# Side-chain replacements in a minibinder for a PilZ domain protein

The target, a PilZ domain-containing protein from Rhizobiaceae: MHERRYQRSKSFLGAKIVFNGDHSAFDCIVKEISAGGALIKIENALSVPESFGLALSDGRRFECEVRWRRINSIGVEFLTAA

The starting minibinder, 92 residues long: SLIEKLILKIVNKQFKKFAKIVYKASKSSRKTVKLYIQQLKNAKSLYDKVEVFEDLVDLFILVFKKKGNKKMVEIGKKMDDIIDIFFDILDQ

Co-folded model of the target and the binder:
Amino acid sequence: MHERRYQRSKSFLGAKIVFNGDHSAFDCIVKEISAGGALIKIENALSVPESFGLALSDGRRFECEVRWRRINSIGVEFLTAA
Amino acid sequence: SLIEKLILKIVNKQFKKFAKIVYKASKSSRKTVKLYIQQLKNAKSLYDKVEVFEDLVDLFILVFKKKGNKKMVEIGKKMDDIIDIFFDILDQ
């Protein structure tokens, strides 16, 4: 698969993926973030549920749905209010 | 081209170095390092090989950030900058 790259703001911001009513968490890094979504780096992307909370080290929190997975990457969309 | 051959040589050499370091530093990442080795071997284009190397460097940064090793995190970030240059060259 061949994808063109565009420059994005790279942050490598520490974060936690939280789920199961916030009783379970994985450490991760947000490599790229936009208004609508994020690229997350994590040691085991296959263990992450399809929906989860993303708690950033700067205090921000997002509710996320997985759009795609790779071995150590998850592309997510941020949920908006219905 | 000569620049593409040079990029490939650098990627192969640096991938091996970064893979060895991550493998030694993180038991929990060893399965993933093995998968990246397989992906590098199976990649059909230089662009795809650089993408696999970028994934390994990102894992390197994740591992050493969790360990609090700022020197290694900076090494990883600098290699990520070099990888961006490789992509810029290959996109032309």

The site spans strands and loops of the target. Binder helix 3 lies across target Cys28, Ile29, Lys31 and Lys41. Helix 2 meets target Glu43, Ile71 and Asn72, while helix 4 reaches target Lys10 and Phe12.

All structures and outcomes here are computed predictions, and none comes from an experiment. Each mutant is made from and compared with the running best, initially the starting design.

## Helix 3 and the outskirts of the site

Q: Does leucine 62 to glutamine make this binder stickier to the target?

A: No, it is predicted to be far less sticky. Binder Leu62 nestles against target Cys28, Ile29, Ile42 and Glu43, whereas the mutant cannot be placed reliably. A polar amide probably suits this largely hydrophobic patch poorly.

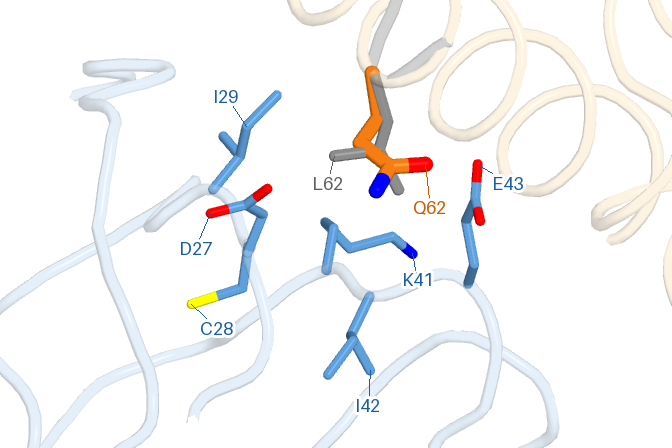
Leucine 62 to glutamine, overlaid on the earlier pose near target Cys28, Ile29 and Ile42, with the old side chain gray, the new orange and target residues blue. Each close-up shows one of several predicted models, with close polar atoms joined by dashes; a bond that most other predictions lack is treated as absent in the text.

Q: What does aspartate 48 to leucine do to affinity?

A: It leaves predicted affinity about the same. Binder Asp48, on helix 3, only grazes target Met1 and His2, and leucine makes no lasting contact, so little seems to be at stake.

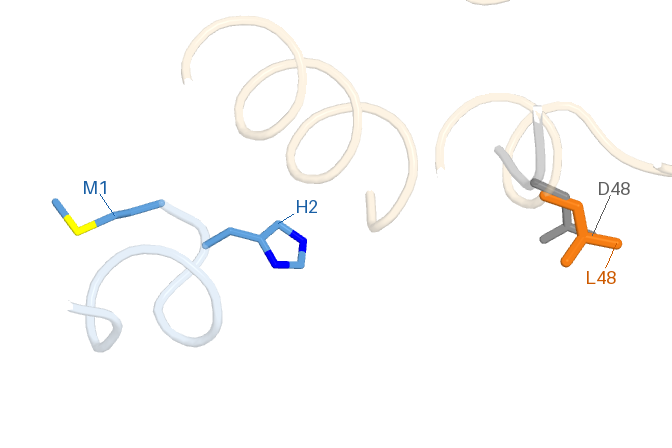
Aspartate 48 to leucine, near target Met1 and His2.

Q: Is the mutant with tyrosine 47 to phenylalanine and aspartate 91 to serine a stronger binder than the running best?

A: No, it is modelled as equivalent. Binder Tyr47 rests on target His2, and binder Asp91 brushes target Arg4 and Arg5. Neither new residue keeps a steady hold, which suggests these contacts are dispensable.

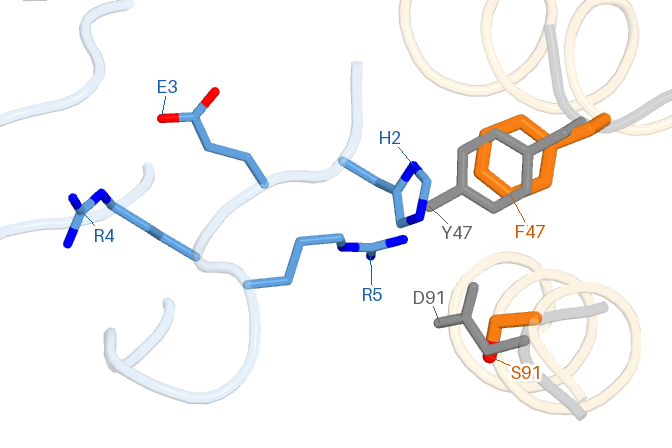
Tyrosine 47 to phenylalanine and aspartate 91 to serine, near target His2, Arg4 and Arg5.

Q: Would glutamine 14 to phenylalanine be a gain or a loss for binding?

A: Neither, by prediction. This position on binder helix 1 does not engage the target with either side chain.

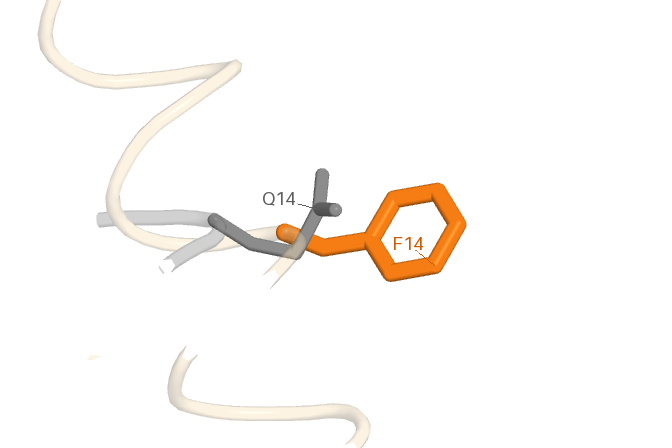
Glutamine 14 to phenylalanine, with no target residue close enough to draw.

Q: Does leucine 59 to methionine make the binder stickier?

A: No, it is computed to be about equally sticky. Binder Leu59, on helix 3, skims target Glu43 and Asn72. The flexible methionine settles against Asn72, without evident benefit.

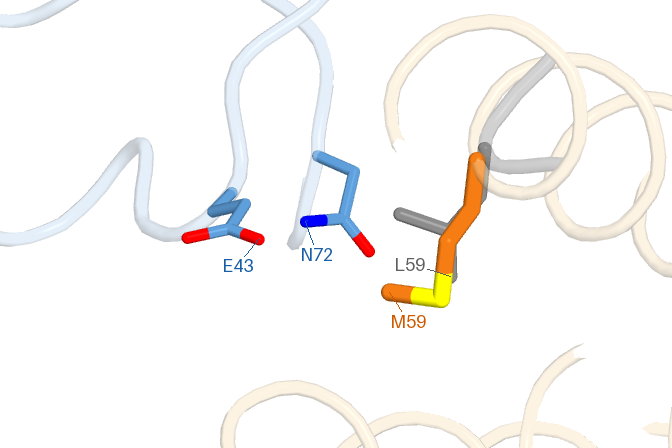
Leucine 59 to methionine, beside target Glu43 and Asn72.

## Around the target's lysines

Q: What does glutamate 54 to serine do to affinity?

A: Predicted affinity hardly moves. Binder Glu54, on helix 3, forms a salt bridge with target Lys31, which serine scarcely reaches. Elsewhere, binder Asp80 gains contact with target Phe12 and binder Asp81 pairs with target Lys10, while binder Tyr36 loses its packing against target Asn72. These shifts may offset one another.

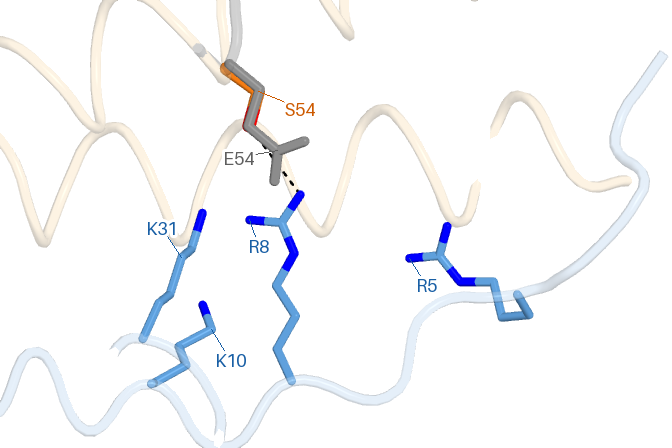
Glutamate 54 to serine, near target Lys10 and Lys31.

Q: Is the mutant with tyrosine 47 to lysine and aspartate 80 to asparagine stronger than the running best?

A: No, its predicted binding is equivalent. Binder position 47 lets go of target His2. On helix 4, position 80 trades salt bridges with target Lys10 and Lys31 for contact with target Phe12, and binder Tyr36 again stops packing against target Asn72. Those salt bridges appear replaceable.

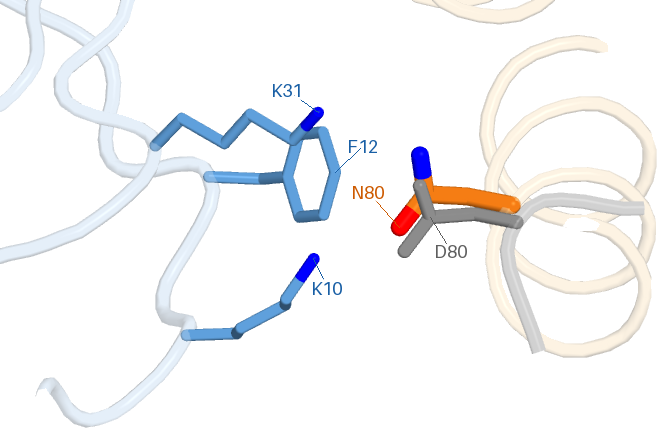
Aspartate 80 to asparagine, near target Lys10, Phe12 and Lys31.

## Along helix 3

Q: Would leucine 59 to glutamine with leucine 62 to isoleucine be a gain or a loss?

A: A predicted loss. The mutant has no dependable pose. A branch nearer the backbone may spoil binder position 62's fit against target Cys28, Ile29 and Ile42, but the polar glutamine could also contribute.

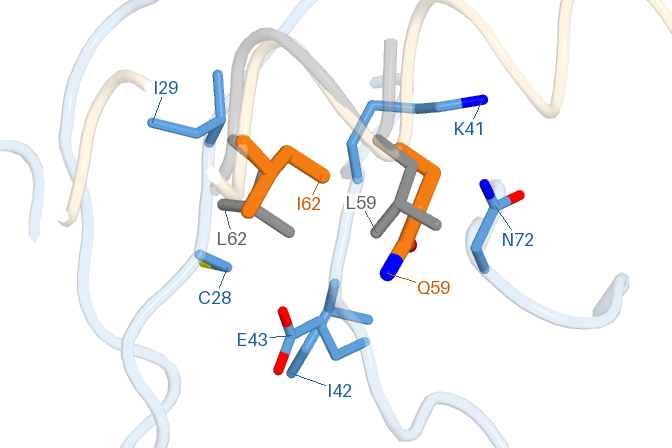
Leucine 62 to isoleucine and leucine 59 to glutamine, near target Ile29, Ile42, Glu43 and Asn72.

Q: Do leucine 59 to alanine and lysine 66 to methionine make the binder stickier?

A: No, far less sticky in the prediction, and its placement is uncertain. Binder Lys66 lies against target Asp27 and forms a salt bridge with target Glu43, which uncharged methionine cannot do. Alanine also removes bulk at position 59, so the cause may be shared.

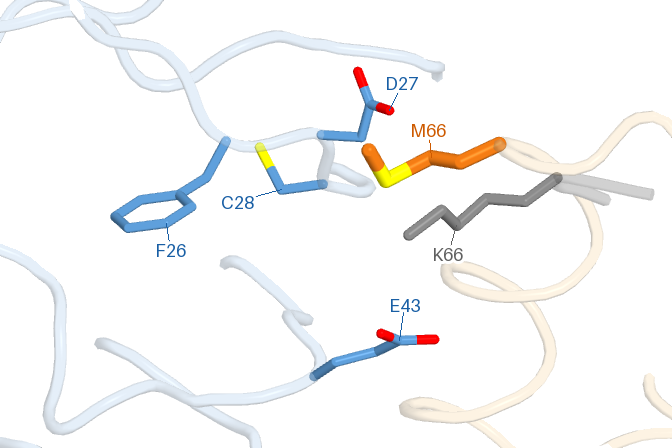
Lysine 66 to methionine, overlaid on the earlier pose near target Asp27 and Glu43.

Q: What does aspartate 48 to tryptophan do to affinity?

A: It reduces predicted affinity, and no reliable pose emerges. Since leucine is tolerated here, tryptophan's bulk may be the trouble, though binder Asp48's faint contacts with target Met1 and His2 do not explain the result.

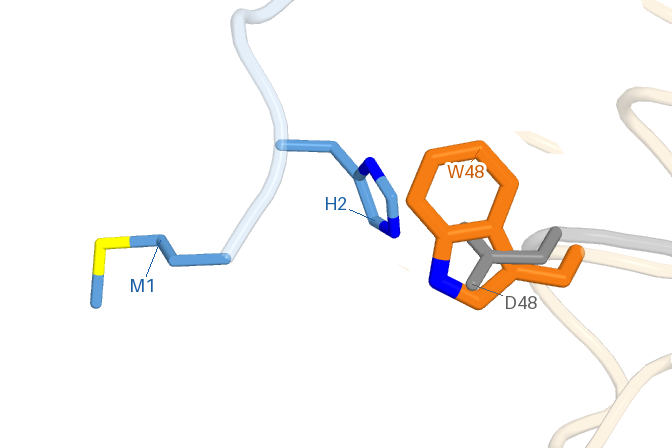
Aspartate 48 to tryptophan, near target Met1 and His2.

Q: Is the lysine 65 to tyrosine mutant a stronger binder than the running best?

A: Yes, it is predicted to be far stronger, and it becomes the running best. Binder Lys65 leans on target Ile29, and tyrosine keeps that contact while also covering target Gly14. Glycine has no side chain, so it plausibly leaves room for a flat ring against the strand.

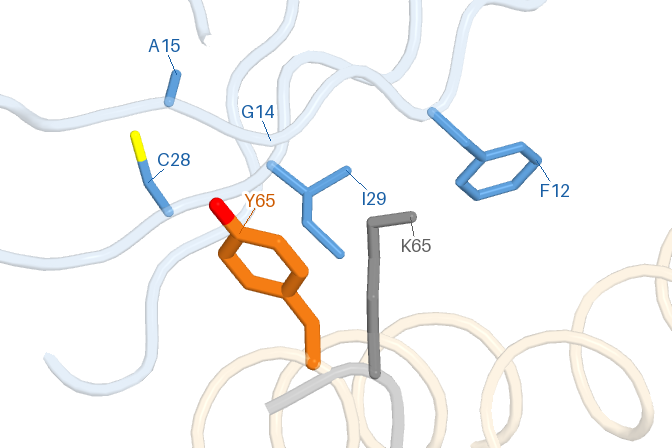
Lysine 65 to tyrosine, beside target Gly14 and Ile29.

Q: Would tyrosine 65 to isoleucine be a gain or a loss?

A: A large predicted loss. Isoleucine still touches target Ile29 but misses target Gly14, suggesting that hydrophobicity cannot substitute for the ring's reach and shape.

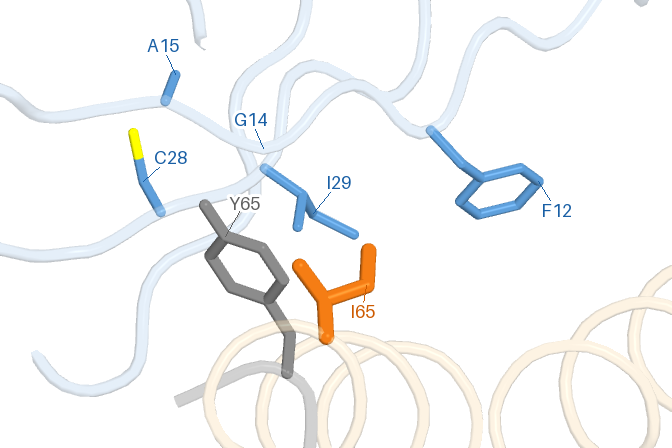
Tyrosine 65 to isoleucine, beside target Gly14 and Ile29.

## Helix 2 and the neighbouring patch

Q: Does serine 29 to histidine make the binder stickier?

A: No, it is modelled as far less sticky. Binder Ser29, on helix 2, hydrogen-bonds to target Glu43, while histidine merely presses against it. A small hydroxyl seems to fit this carboxylate better than a bulky ring.

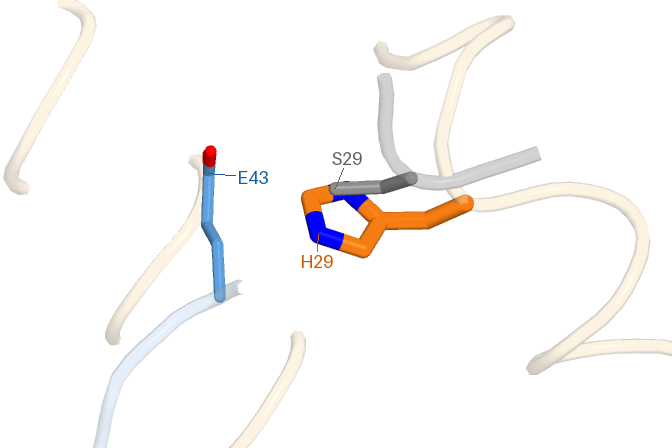
Serine 29 to histidine, beside target Glu43.

Q: What do leucine 62 to tryptophan and aspartate 84 to glutamine do to affinity?

A: They sharply reduce predicted affinity. Tryptophan retains target Ile29 and Glu43 but loses Cys28 and Ile42, and binder Lys66 slips off target Asp27. Binder position 84 gives up its salt bridge with target Lys10 and only grazes target Arg8 and Lys31. Either replacement could be responsible.

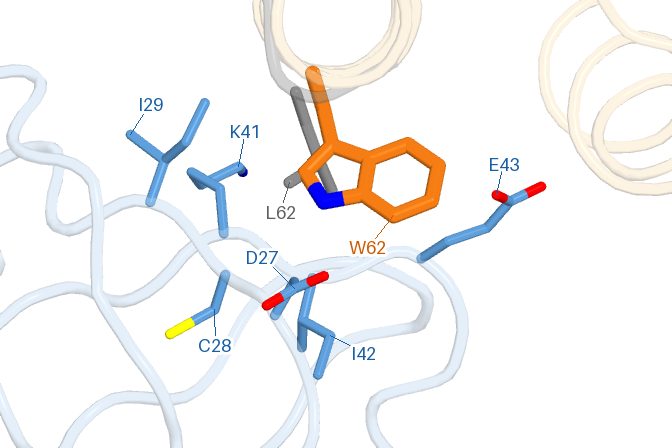
Leucine 62 to tryptophan, near target Cys28, Ile29, Ile42 and Glu43.

Q: Is the threonine 32 to arginine mutant stronger than the running best?

A: No, computed binding is equivalent. In the running best, binder Thr32 only brushes target Asn72. Arginine hydrogen-bonds to the backbone of target Glu43 and lies against target Ile71, while binder Asp55 gains a hydrogen bond to target Asn72. The cost of ordering a long side chain may cancel these additions.

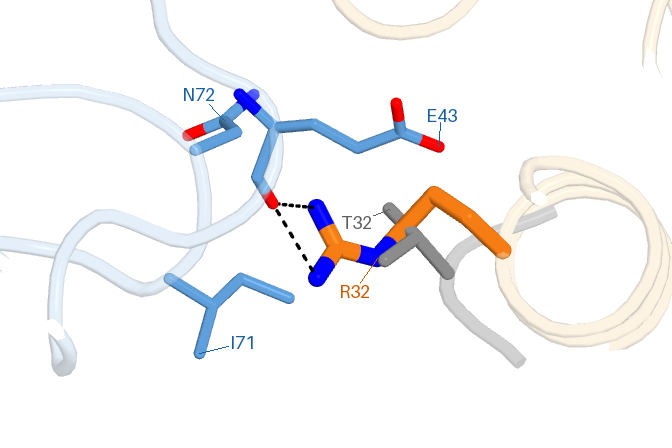
Threonine 32 to arginine, near target Glu43, Ile71 and Asn72.

Q: Would tyrosine 65 to valine be a gain or a loss?

A: A loss, by prediction. Like isoleucine, valine keeps target Ile29 and gives up target Gly14, again pointing to the value of covering that glycine. The contacts do not explain why valine costs less.

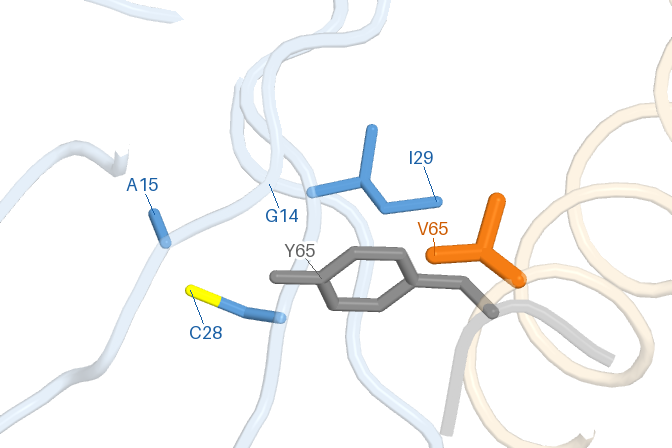
Tyrosine 65 to valine, beside target Gly14 and Ile29.

Q: Does threonine 32 to serine make the binder stickier?

A: Yes, it is predicted to be far stickier, and Ser32 joins Tyr65 in the running best. A glancing contact with target Asn72 becomes a hydrogen bond, and binder Leu59 now rests on that asparagine too. Removing threonine's methyl group may let the hydroxyl turn toward its partner.

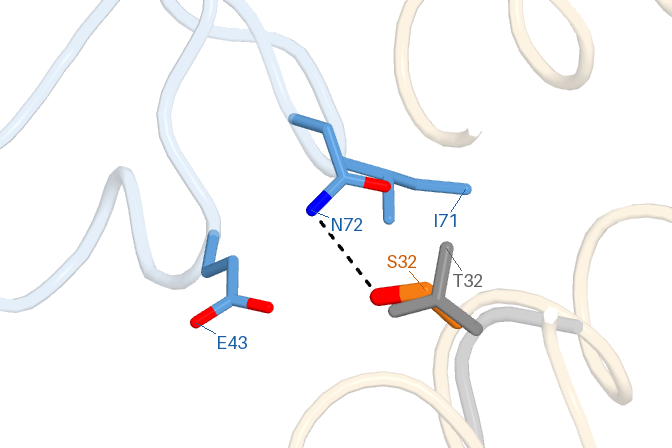
Threonine 32 to serine, near target Glu43, Ile71 and Asn72.

## Facing target Lys10, Lys31 and Lys41

Q: What do tyrosine 47 to aspartate and aspartate 80 to serine do to affinity?

A: They raise predicted affinity, and both enter the running best. Binder position 47 loses its contact with target His2. Binder Ser80 stays against target Phe12 and exchanges aspartate's salt bridges with target Lys10 and Lys31 for hydrogen bonds to Lys10, involving both backbone and side chain. That bonding may help, but neither replacement is tested alone.

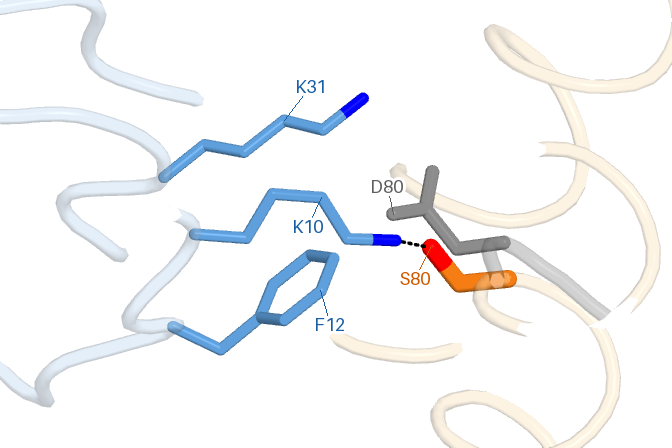
Aspartate 80 to serine, near target Lys10, Phe12 and Lys31.

Q: Is the aspartate 58 to alanine mutant stronger than the running best?

A: No, it is predicted to be far weaker. Binder Asp58, on helix 3, forms salt bridges with target Lys31 and Lys41. Alanine still touches both lysines, so the missing negative charge is the likely cause.

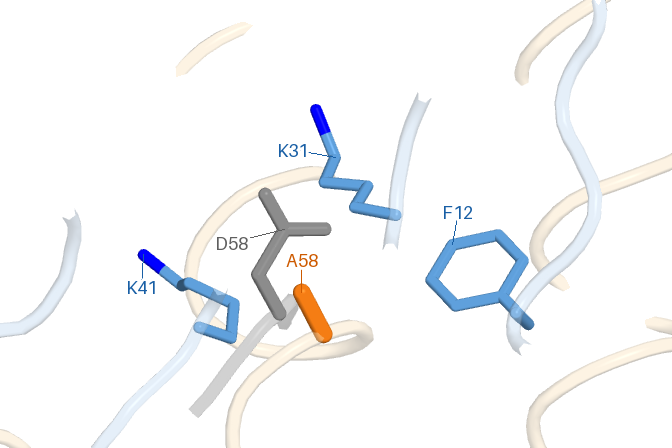
Aspartate 58 to alanine, near target Lys31 and Lys41.

## The whole interface

The best design overall carries Ser32, Asp47, Tyr65 and Ser80, and is predicted to bind far better than the start.

Its sequence: SLIEKLILKIVNKQFKKFAKIVYKASKSSRKSVKLYIQQLKNAKSLDDKVEVFEDLVDLFILVFYKKGNKKMVEIGKKMSDIIDIFFDILDQ

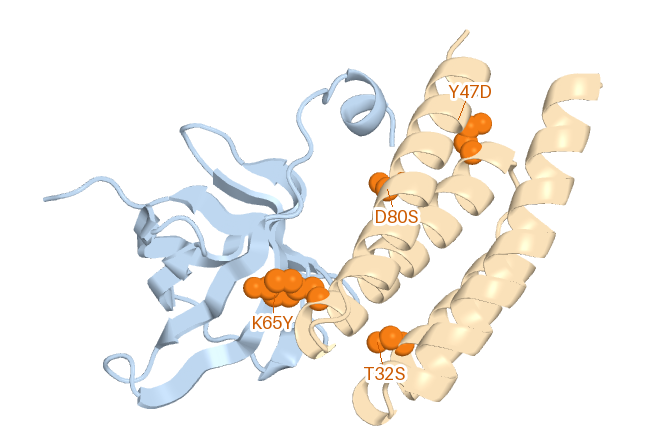
The final complex, with the target pale blue, the binder pale orange and side chains that differ from the start as orange spheres.

On binder helix 3, the predictions favor leucine at 62 against target Cys28, Ile29 and Ile42, tyrosine at 65 over target Gly14 and Ile29, and aspartate at 58 between target Lys31 and Lys41. On helix 2, they favor small hydroxyl side chains: serine at 29 for target Glu43 and serine at 32 for target Asn72. Support for binder Lys66, Asp84, and Ser80 with Asp47 is less direct, since it comes from paired replacements.

The predictions disfavor glutamine at binder position 62, short branched side chains at 65, histidine at 29, alanine at 58 and tryptophan at 48. Contacts with the target's N-terminus appear to matter little, and extra contacts alone do not ensure a gain. What the predictions reward is a side chain whose size and chemistry both match the surface it faces.